# Side-chain substitutions in a minibinder against a bacterial CoA-binding domain

## The target surface

The binder covers a surface of loops and helices on a bacterial CoA-binding domain-containing protein, where exposed tyrosines, prolines and other nonpolar groups lie among charged side chains. The binder itself has 88 residues and three helices, with a long loop between helices 2 and 3.

Target sequence, possibly one domain of a larger protein: MSEWTELVVDDDAGLRAILRTAKSVAVIGAKIGAHEPAYYVPAYLAARGYQIYPVNPKLVGETIHGVRVVVSLAELAGAVDVIEVFRRPQFLPGHASEILGLRWRPQAVWFQLGIRNDAAAEALARAGIKVVQDRCMMPEHRRLLGAA

Starting binder sequence: RVLDGLSEEERLDLLYGFHEWLNRNPRPKEIFMNIFLAQDDPWGGNPVSEEEAEEEEEEAEEADARWDEVLEELLREFLRDEARRGRR

Backbone model:
């Protein structure tokens, strides 16, 4: 087994470690509508003490979860611990390249429920970044860390 | 609507349970994800004309309306399943 495959995280211990240590989450594809998962999953995380940074080029000028939306990851004032992605799988390689071009690196990149791209995951993992695929941060947080 | 009238805490608790239900139920999960991924993508909407911009805007509005209806249907199915499990 190559070293990078261990950074594609699919076990409870690895997932718990990401969720327990993270304090900030950037949300690629953040939405405003309270019924949208790209809104209510970050709302859940914000209620649990995570600092949320919404990223959406079509919502610049909006404020979501108390934070002004930025057009891209490069516009964030500083590093974040997790980059959570709510986008179609075919666009994930582009985000992997974007992430690898930042002046900073996240601890993990999390592709949300139903979102998987093995090439993007491999690229990030080979660069030393943990990757989670096809899981929702909200139920995983509650299951692994509890209601607190 | 299922989510209407709920406090934020109540809504998040219900949505948490709903997502656990999706994890256990492949058919509802597939429906949920297919509709979610069919919605307009903010990075993919770069029309080359005013006509294409109007079409993309109309399609996004239709996807948003369809999303609300599908989510409501899945939430009602979730709640019916939970009610059946609680009748022991």
């Amino acid at each position: 087994m190559s070293e990078w495959t261990e950074l594609v995280v699919d076990d409870d211990a690895g997932l718990r470690a990401i969720l327990r240590t993270a304090k900030s989450v950037a949300v690629i594809g953040a939405k405003i509508g309270a019924h949208e998962p790209a809104y209510y999953v970050p709302a859940y995380l914000a209620a649990r003490g995570y600092q949320i940074y919404p990223v959406n080029p079509k919502l610049v000028g909006e404020t979501i979860h108390g934070v002004r939306v930025v057009v891209s990851l490069a516009e964030l004032a500083g590093a974040v611990d997790v980059i959570e992605v709510f986008r179609r799988p075919q666009f994930l390689p582009g985000h992997a390249s974007e992430i690898l071009g930042l002046r900073w690196r996240p601890q993990a990149v999390w592709f949300q429920l139903g979102i998987r791209n093995d090439a993007a995951a491999e690229a990030l993992a080979r660069a030393g970044i943990k990757v989670v695929q096809d899981r929702c941060m909200m139920p995983e947080h509650r299951r692994l860390l509890g209601a607190a | 609507r299922v989510l209407d009238g709920l406090s934020e805490e109540e809504r998040l608790d219900l949505l948490y349970g709903f997502h656990e239900w999706l994890n256990r139920n492949p058919r509802p999960k597939e429906i949920f994800m297919n509709i979610f991924l069919a919605q307009d993508d903010p990075w993919g909407g770069n029309p080359v004309s005013e006509e294409e911009a109007e079409e993309e805007e109309e399609e996004a509005e239709e996807a948003d309306a369809r999303w609300d209806e599908v989510l409501e249907e899945l939430l009602r199915e979730f709640l019916r399943d939970e009610a059946r499990r609680g009748r022991r």

All structures and binding outcomes described here come from a predictive model, not from experiment. Each candidate is made from, and compared with, the best design so far, called the baseline. Substitutions always refer to the binder.

## Contacts near the target's C-terminal helix

K29V, in helix 2, is predicted to destabilize the complex and is not kept. The lysine lies against target L113 and forms a salt bridge with target D134. Valine preserves the nonpolar contact but cannot pair with a carboxylate, which probably accounts for part of the loss. Some distant interactions also disappear, including the salt bridge from binder D40 to target K58.

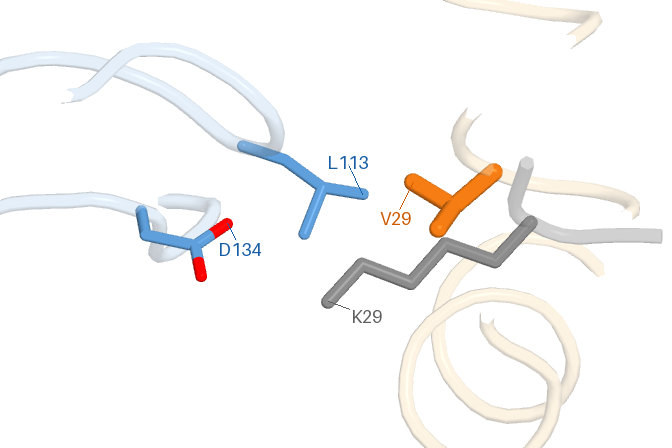
K29V beside target L113 and D134, with the old side chain in gray, the new one in orange and target residues in blue. Here and below, any dashes link polar atoms that lie close in one sampled model; the text follows the consensus of the predictions, so the two can differ.

With H19L/D40Y, predicted affinity falls sharply, and the baseline stands. In helix 1, H19 hydrogen-bonds to target Y40 and rests against target M138 and P139, while D40 in the binder loop pairs with target K58. Leucine cannot make that hydrogen bond, and tyrosine replaces a small charged group with a bulky neutral ring. The model cannot place this candidate reliably, so its contacts are unknown, and either substitution or both could be responsible.

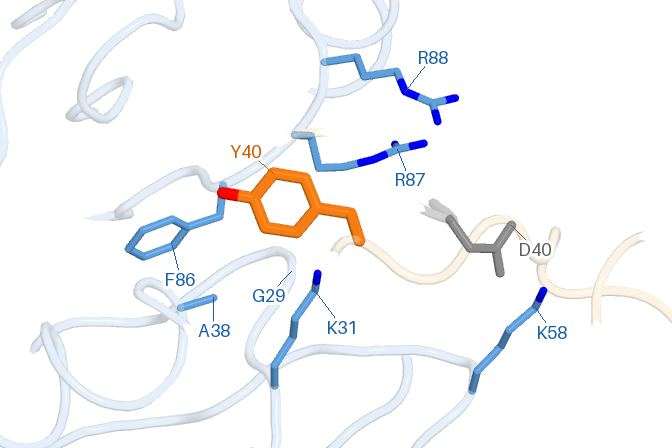
D40Y, laid onto the baseline pose, among target K31, K58, F86, R87 and R88.

E20N, in helix 1, is predicted to be neutral and is not adopted. Glutamate and asparagine both only graze target P139, so the negative charge appears to contribute little in this baseline.

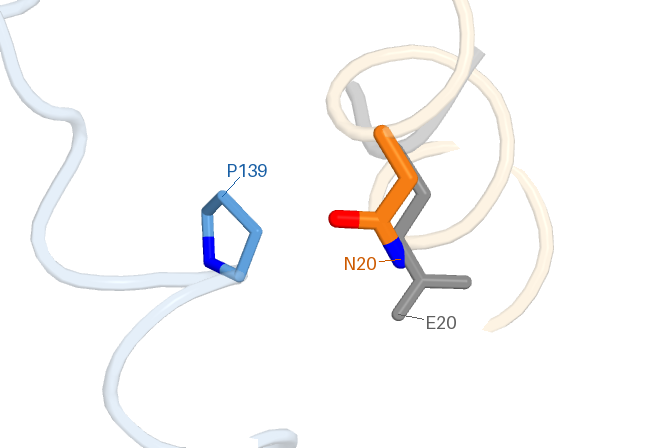
E20N next to target P139.

## The binder loop and target R87

W43S leaves predicted affinity about the same, and the baseline keeps its tryptophan. The indole reaches from the binder loop to target I28, G29, V55, P57, R87 and H95, whereas serine merely brushes target P57 and K58. Meanwhile, binder D40 takes over the salt bridge to target R87 from binder D41 and gains a backbone hydrogen bond to target R88. This rearrangement may offset the lost packing.

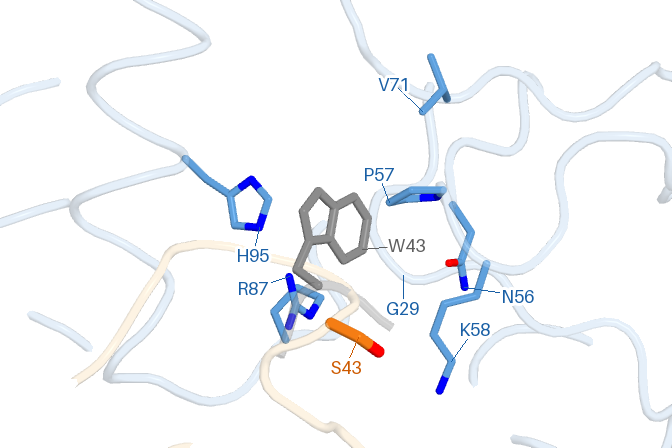
W43S with target G29, N56, P57, K58, R87 and H95.

D41A, in the same loop, is expected to enhance affinity and enters the baseline. The aspartate pairs with target R87 and touches target F91; alanine instead hydrogen-bonds to R87 through its backbone. Binder D40 switches its salt bridge from target K58 to R87 and gains a backbone hydrogen bond to target R88. Removing one of two adjacent carboxylates may let the other settle into a better position.

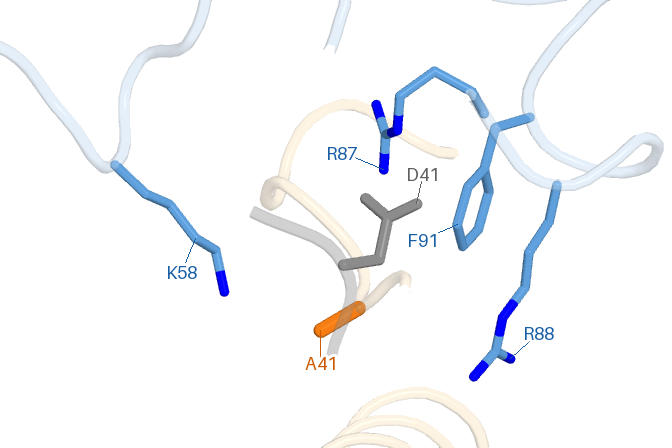
D41A with target K58, R87, R88 and F91.

N46D is predicted to stabilize the complex and is carried forward. At this loop position asparagine scarcely reaches target F91, while aspartate packs against the ring and forms a salt bridge with target R87. The two side chains are nearly the same size, so the gain probably comes from placing a negative charge beside the arginine.

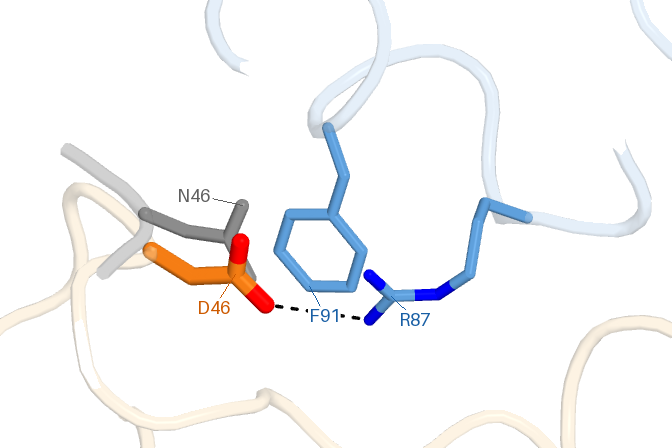
N46D beside target R87 and F91.

The A38S/D40H candidate is less likely to bind, by the model, and is set aside. At the end of helix 2, serine retains alanine's backbone hydrogen bond to target R88. Histidine also keeps a backbone bond to R88, but contacts target K31 and F86 and gives up the aspartate's salt bridge to target R87. That lost charge pair is a plausible cause, although neither substitution is tested alone.

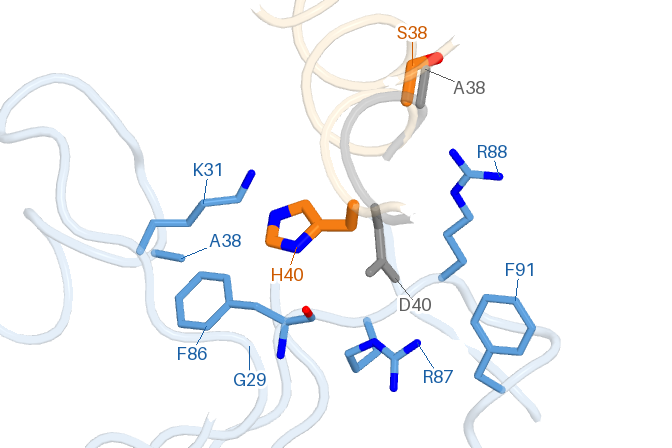
A38S/D40H among target K31, F86, R87, R88 and F91.

W43S, now made on the baseline carrying D41A/N46D, is predicted to be deleterious, so tryptophan stays. Its ring contacts target I28, G29, N56, P57, K58, R87 and H95, and serine retains only K58. The contrast with the earlier neutral result may lie in binder D40: it already engages target R87, so that rearrangement can no longer compensate for the missing ring.

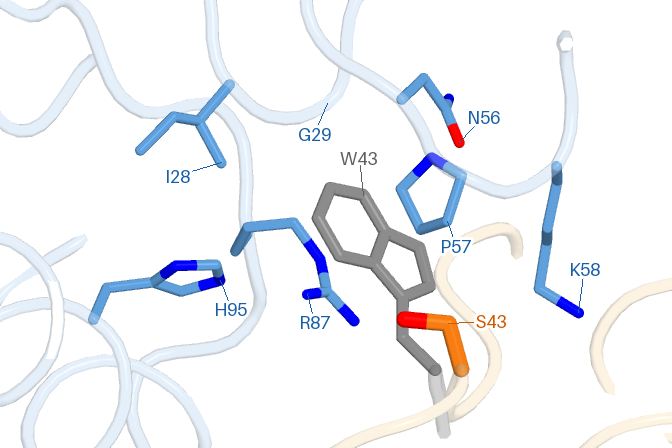
W43S in the D41A/N46D background, with target I28, G29, N56, P57, K58, R87 and H95.

## Helix 2 and its flanking helices

Predicted affinity rises with M33V, in helix 2, and the substitution joins the baseline. Both side chains sit against target L113 and G114, but the shorter valine may do so with less loss of flexibility. In helix 3, binder E56 also gains packing against target R88 and a hydrogen bond to target Q90. The local contacts alone do not explain the improvement.

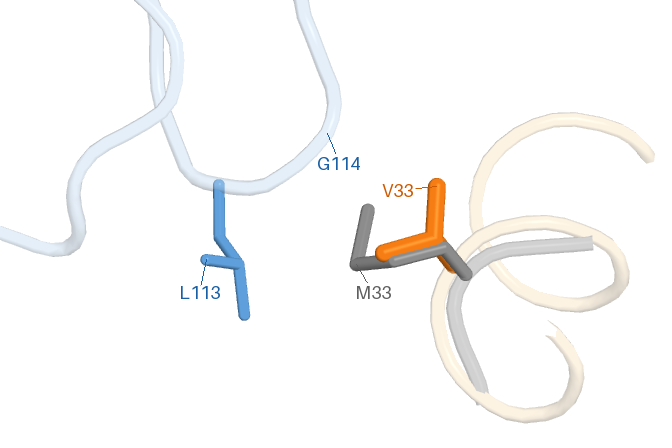
M33V against target L113 and G114.

D68T, in helix 3, is expected to have little effect on affinity and is not retained. Although D68 hydrogen-bonds to target H35 in the starting design, it makes only glancing contact in the current baseline, as does threonine. There seems to be little interaction left to lose.

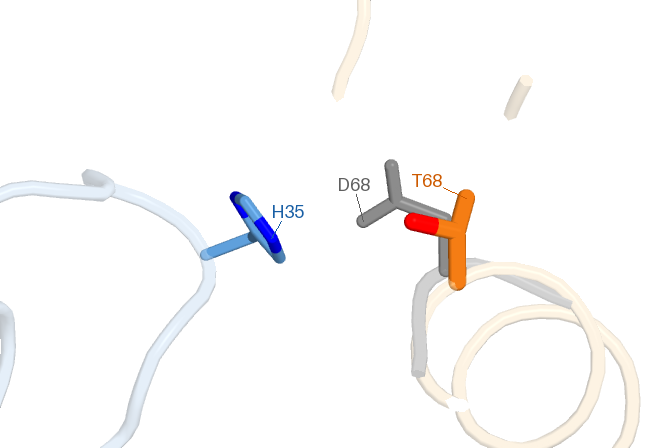
D68T near target H35.

A38W is expected to reduce affinity, and alanine remains at the end of helix 2. Tryptophan lies against target R88 but loses the backbone hydrogen bond that alanine makes to it. The salt bridge from binder E59 to R88 also disappears, along with the hydrogen bond from binder E56 to target Q90. The large ring probably disturbs polar interactions worth more than its added packing.

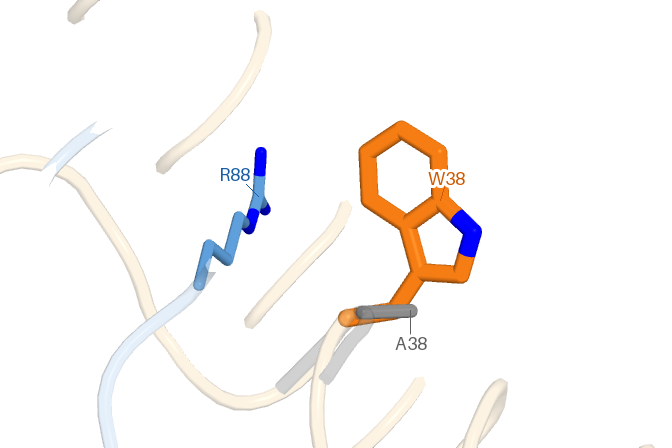
A38W beside target R88.

Y16V/E56L is predicted to be beneficial, and both substitutions are carried forward. In helix 1, tyrosine contacts target P139 and R142, while valine contacts target Y44, M138 and R142, and nearby binder E20 gains a salt bridge to R142. In helix 3, leucine gives up the glutamate's bonds to target R88 and Q90 and makes little contact itself, though binder V48 now meets target F91. A closer fit of helix 1 could outweigh those polar losses, but the gain cannot be assigned to either substitution.

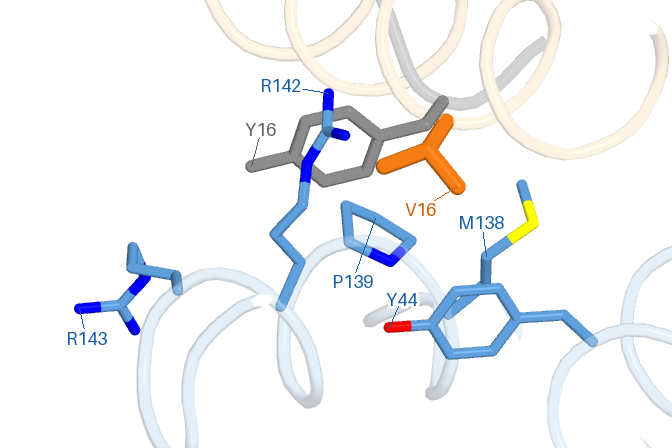
Y16V with target Y44, M138, P139, R142 and R143.

## The surface around target P37, Y40 and Y44

L12H/F32D is predicted to destabilize the complex severely and is rejected. In helix 1, L12 nestles against target Y40, A43 and Y44, of which histidine keeps only Y44. In helix 2, F32 covers target P37, whereas aspartate finds no lasting partner. Both substitutions put polar groups on nonpolar surface, a likely reason for the loss, but their separate effects are unresolved.

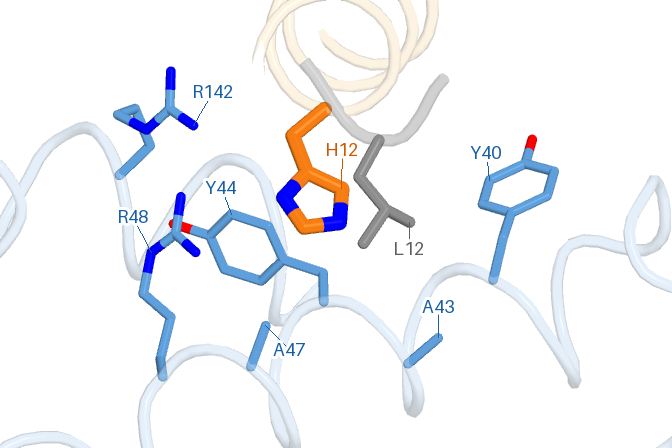
L12H with target Y40, A43, Y44, A47 and R48.

L12Y is about as likely to bind as the baseline, by the model, and leucine is retained. Tyrosine keeps contact with target A43 and Y44, exchanges target Y40 for A47, and hydrogen-bonds to the A43 backbone. A salt bridge forms between binder E9 and target R48 as the one between binder E20 and target R142 breaks. These gains and losses appear to balance.

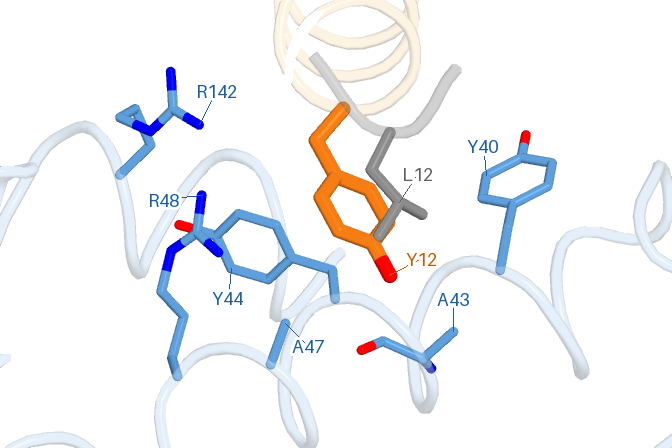
L12Y with target Y40, A43, Y44, A47 and R48.

Predicted affinity is essentially unchanged by L12T, which is not adopted. The smaller threonine reaches only target Y44, while binder R11 gains a hydrogen bond to the backbone of target A34. Threonine thus loses the same packing as histidine without an evident penalty. This suggests, without proving, that F32D matters more in the L12H/F32D result.

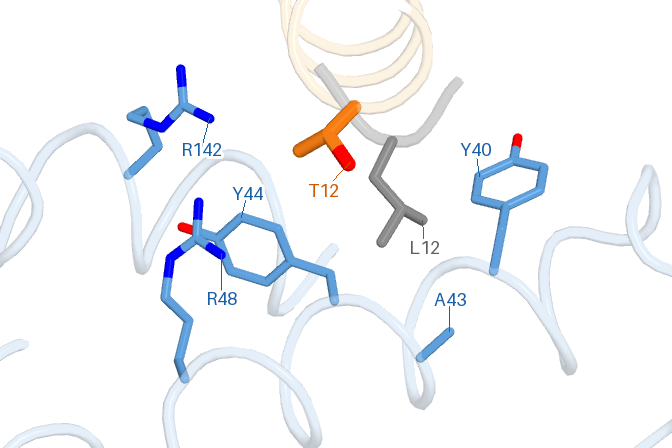
L12T with target Y40, A43, Y44, R48 and R142.

E20L/F36D is predicted to be neutral, leaving the baseline in place. In helix 1, leucine trades the salt bridge with target R142 for nonpolar contact with target P139. In helix 2, aspartate still touches target P37 but loses the phenylalanine's contact with target F86 and sits near the like charge of target E36. The contacts do not readily explain this tolerance, although the two substitutions could have opposing effects.

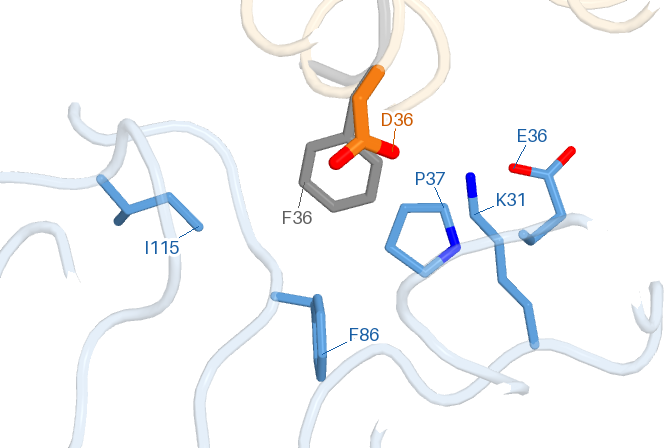
F36D among target K31, E36, P37, F86 and I115.

V16A is expected neither to enhance nor to reduce affinity appreciably, and valine is kept. Alanine loses target Y44 but still meets target M138 and R142, and binder D13 gains a backbone hydrogen bond to R142. A small nonpolar side chain appears sufficient at this helix 1 position.

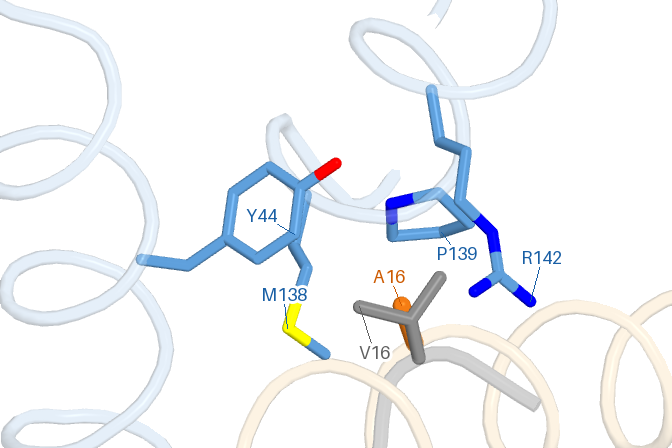
V16A with target Y44, M138, P139 and R142.

## The interface as a whole

The best design of the series carries Y16V/M33V/D41A/N46D/E56L. By the model, it is far more likely to bind than the starting design, and its interface is predicted with confidence.

Its sequence is: RVLDGLSEEERLDLLVGFHEWLNRNPRPKEIFVNIFLAQDAPWGGDPVSEEEAEELEEEAEEADARWDEVLEELLREFLRDEARRGRR

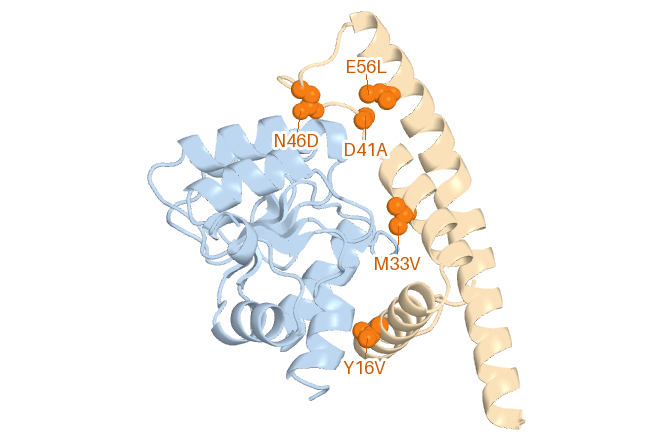
The whole complex, with the target in pale blue, the binder in pale orange and the side chains that differ from the start as orange spheres.

The predictions favor a binder loop that meets target R87 with aspartates at positions 40 and 46, with alanine rather than another acid at 41. Backbone hydrogen bonds from binder positions 37, 38 and 40 hold target R88, and alanine suits position 38 better than a bulky ring. With the loop in this arrangement, tryptophan is preferred to serine at 43, where it spans the surface around target P57 and H95.

On the binder helices, the predictions favor lysine at 29 opposite target D134 and a compact valine at 33 against target L113 and G114, while valine or alanine suffices at 16. Binder H19 against target Y40 and binder F32 against target P37 appear worth preserving, though the evidence comes only from paired substitutions. Binder position 12 accepts leucine, tyrosine or threonine, and positions 20 and 68 tolerate the changes examined. The changes to avoid, by the model, are those that remove the charge at 29 or 40, crowd target R88, or strip nonpolar cover from target P37 and Y40 together.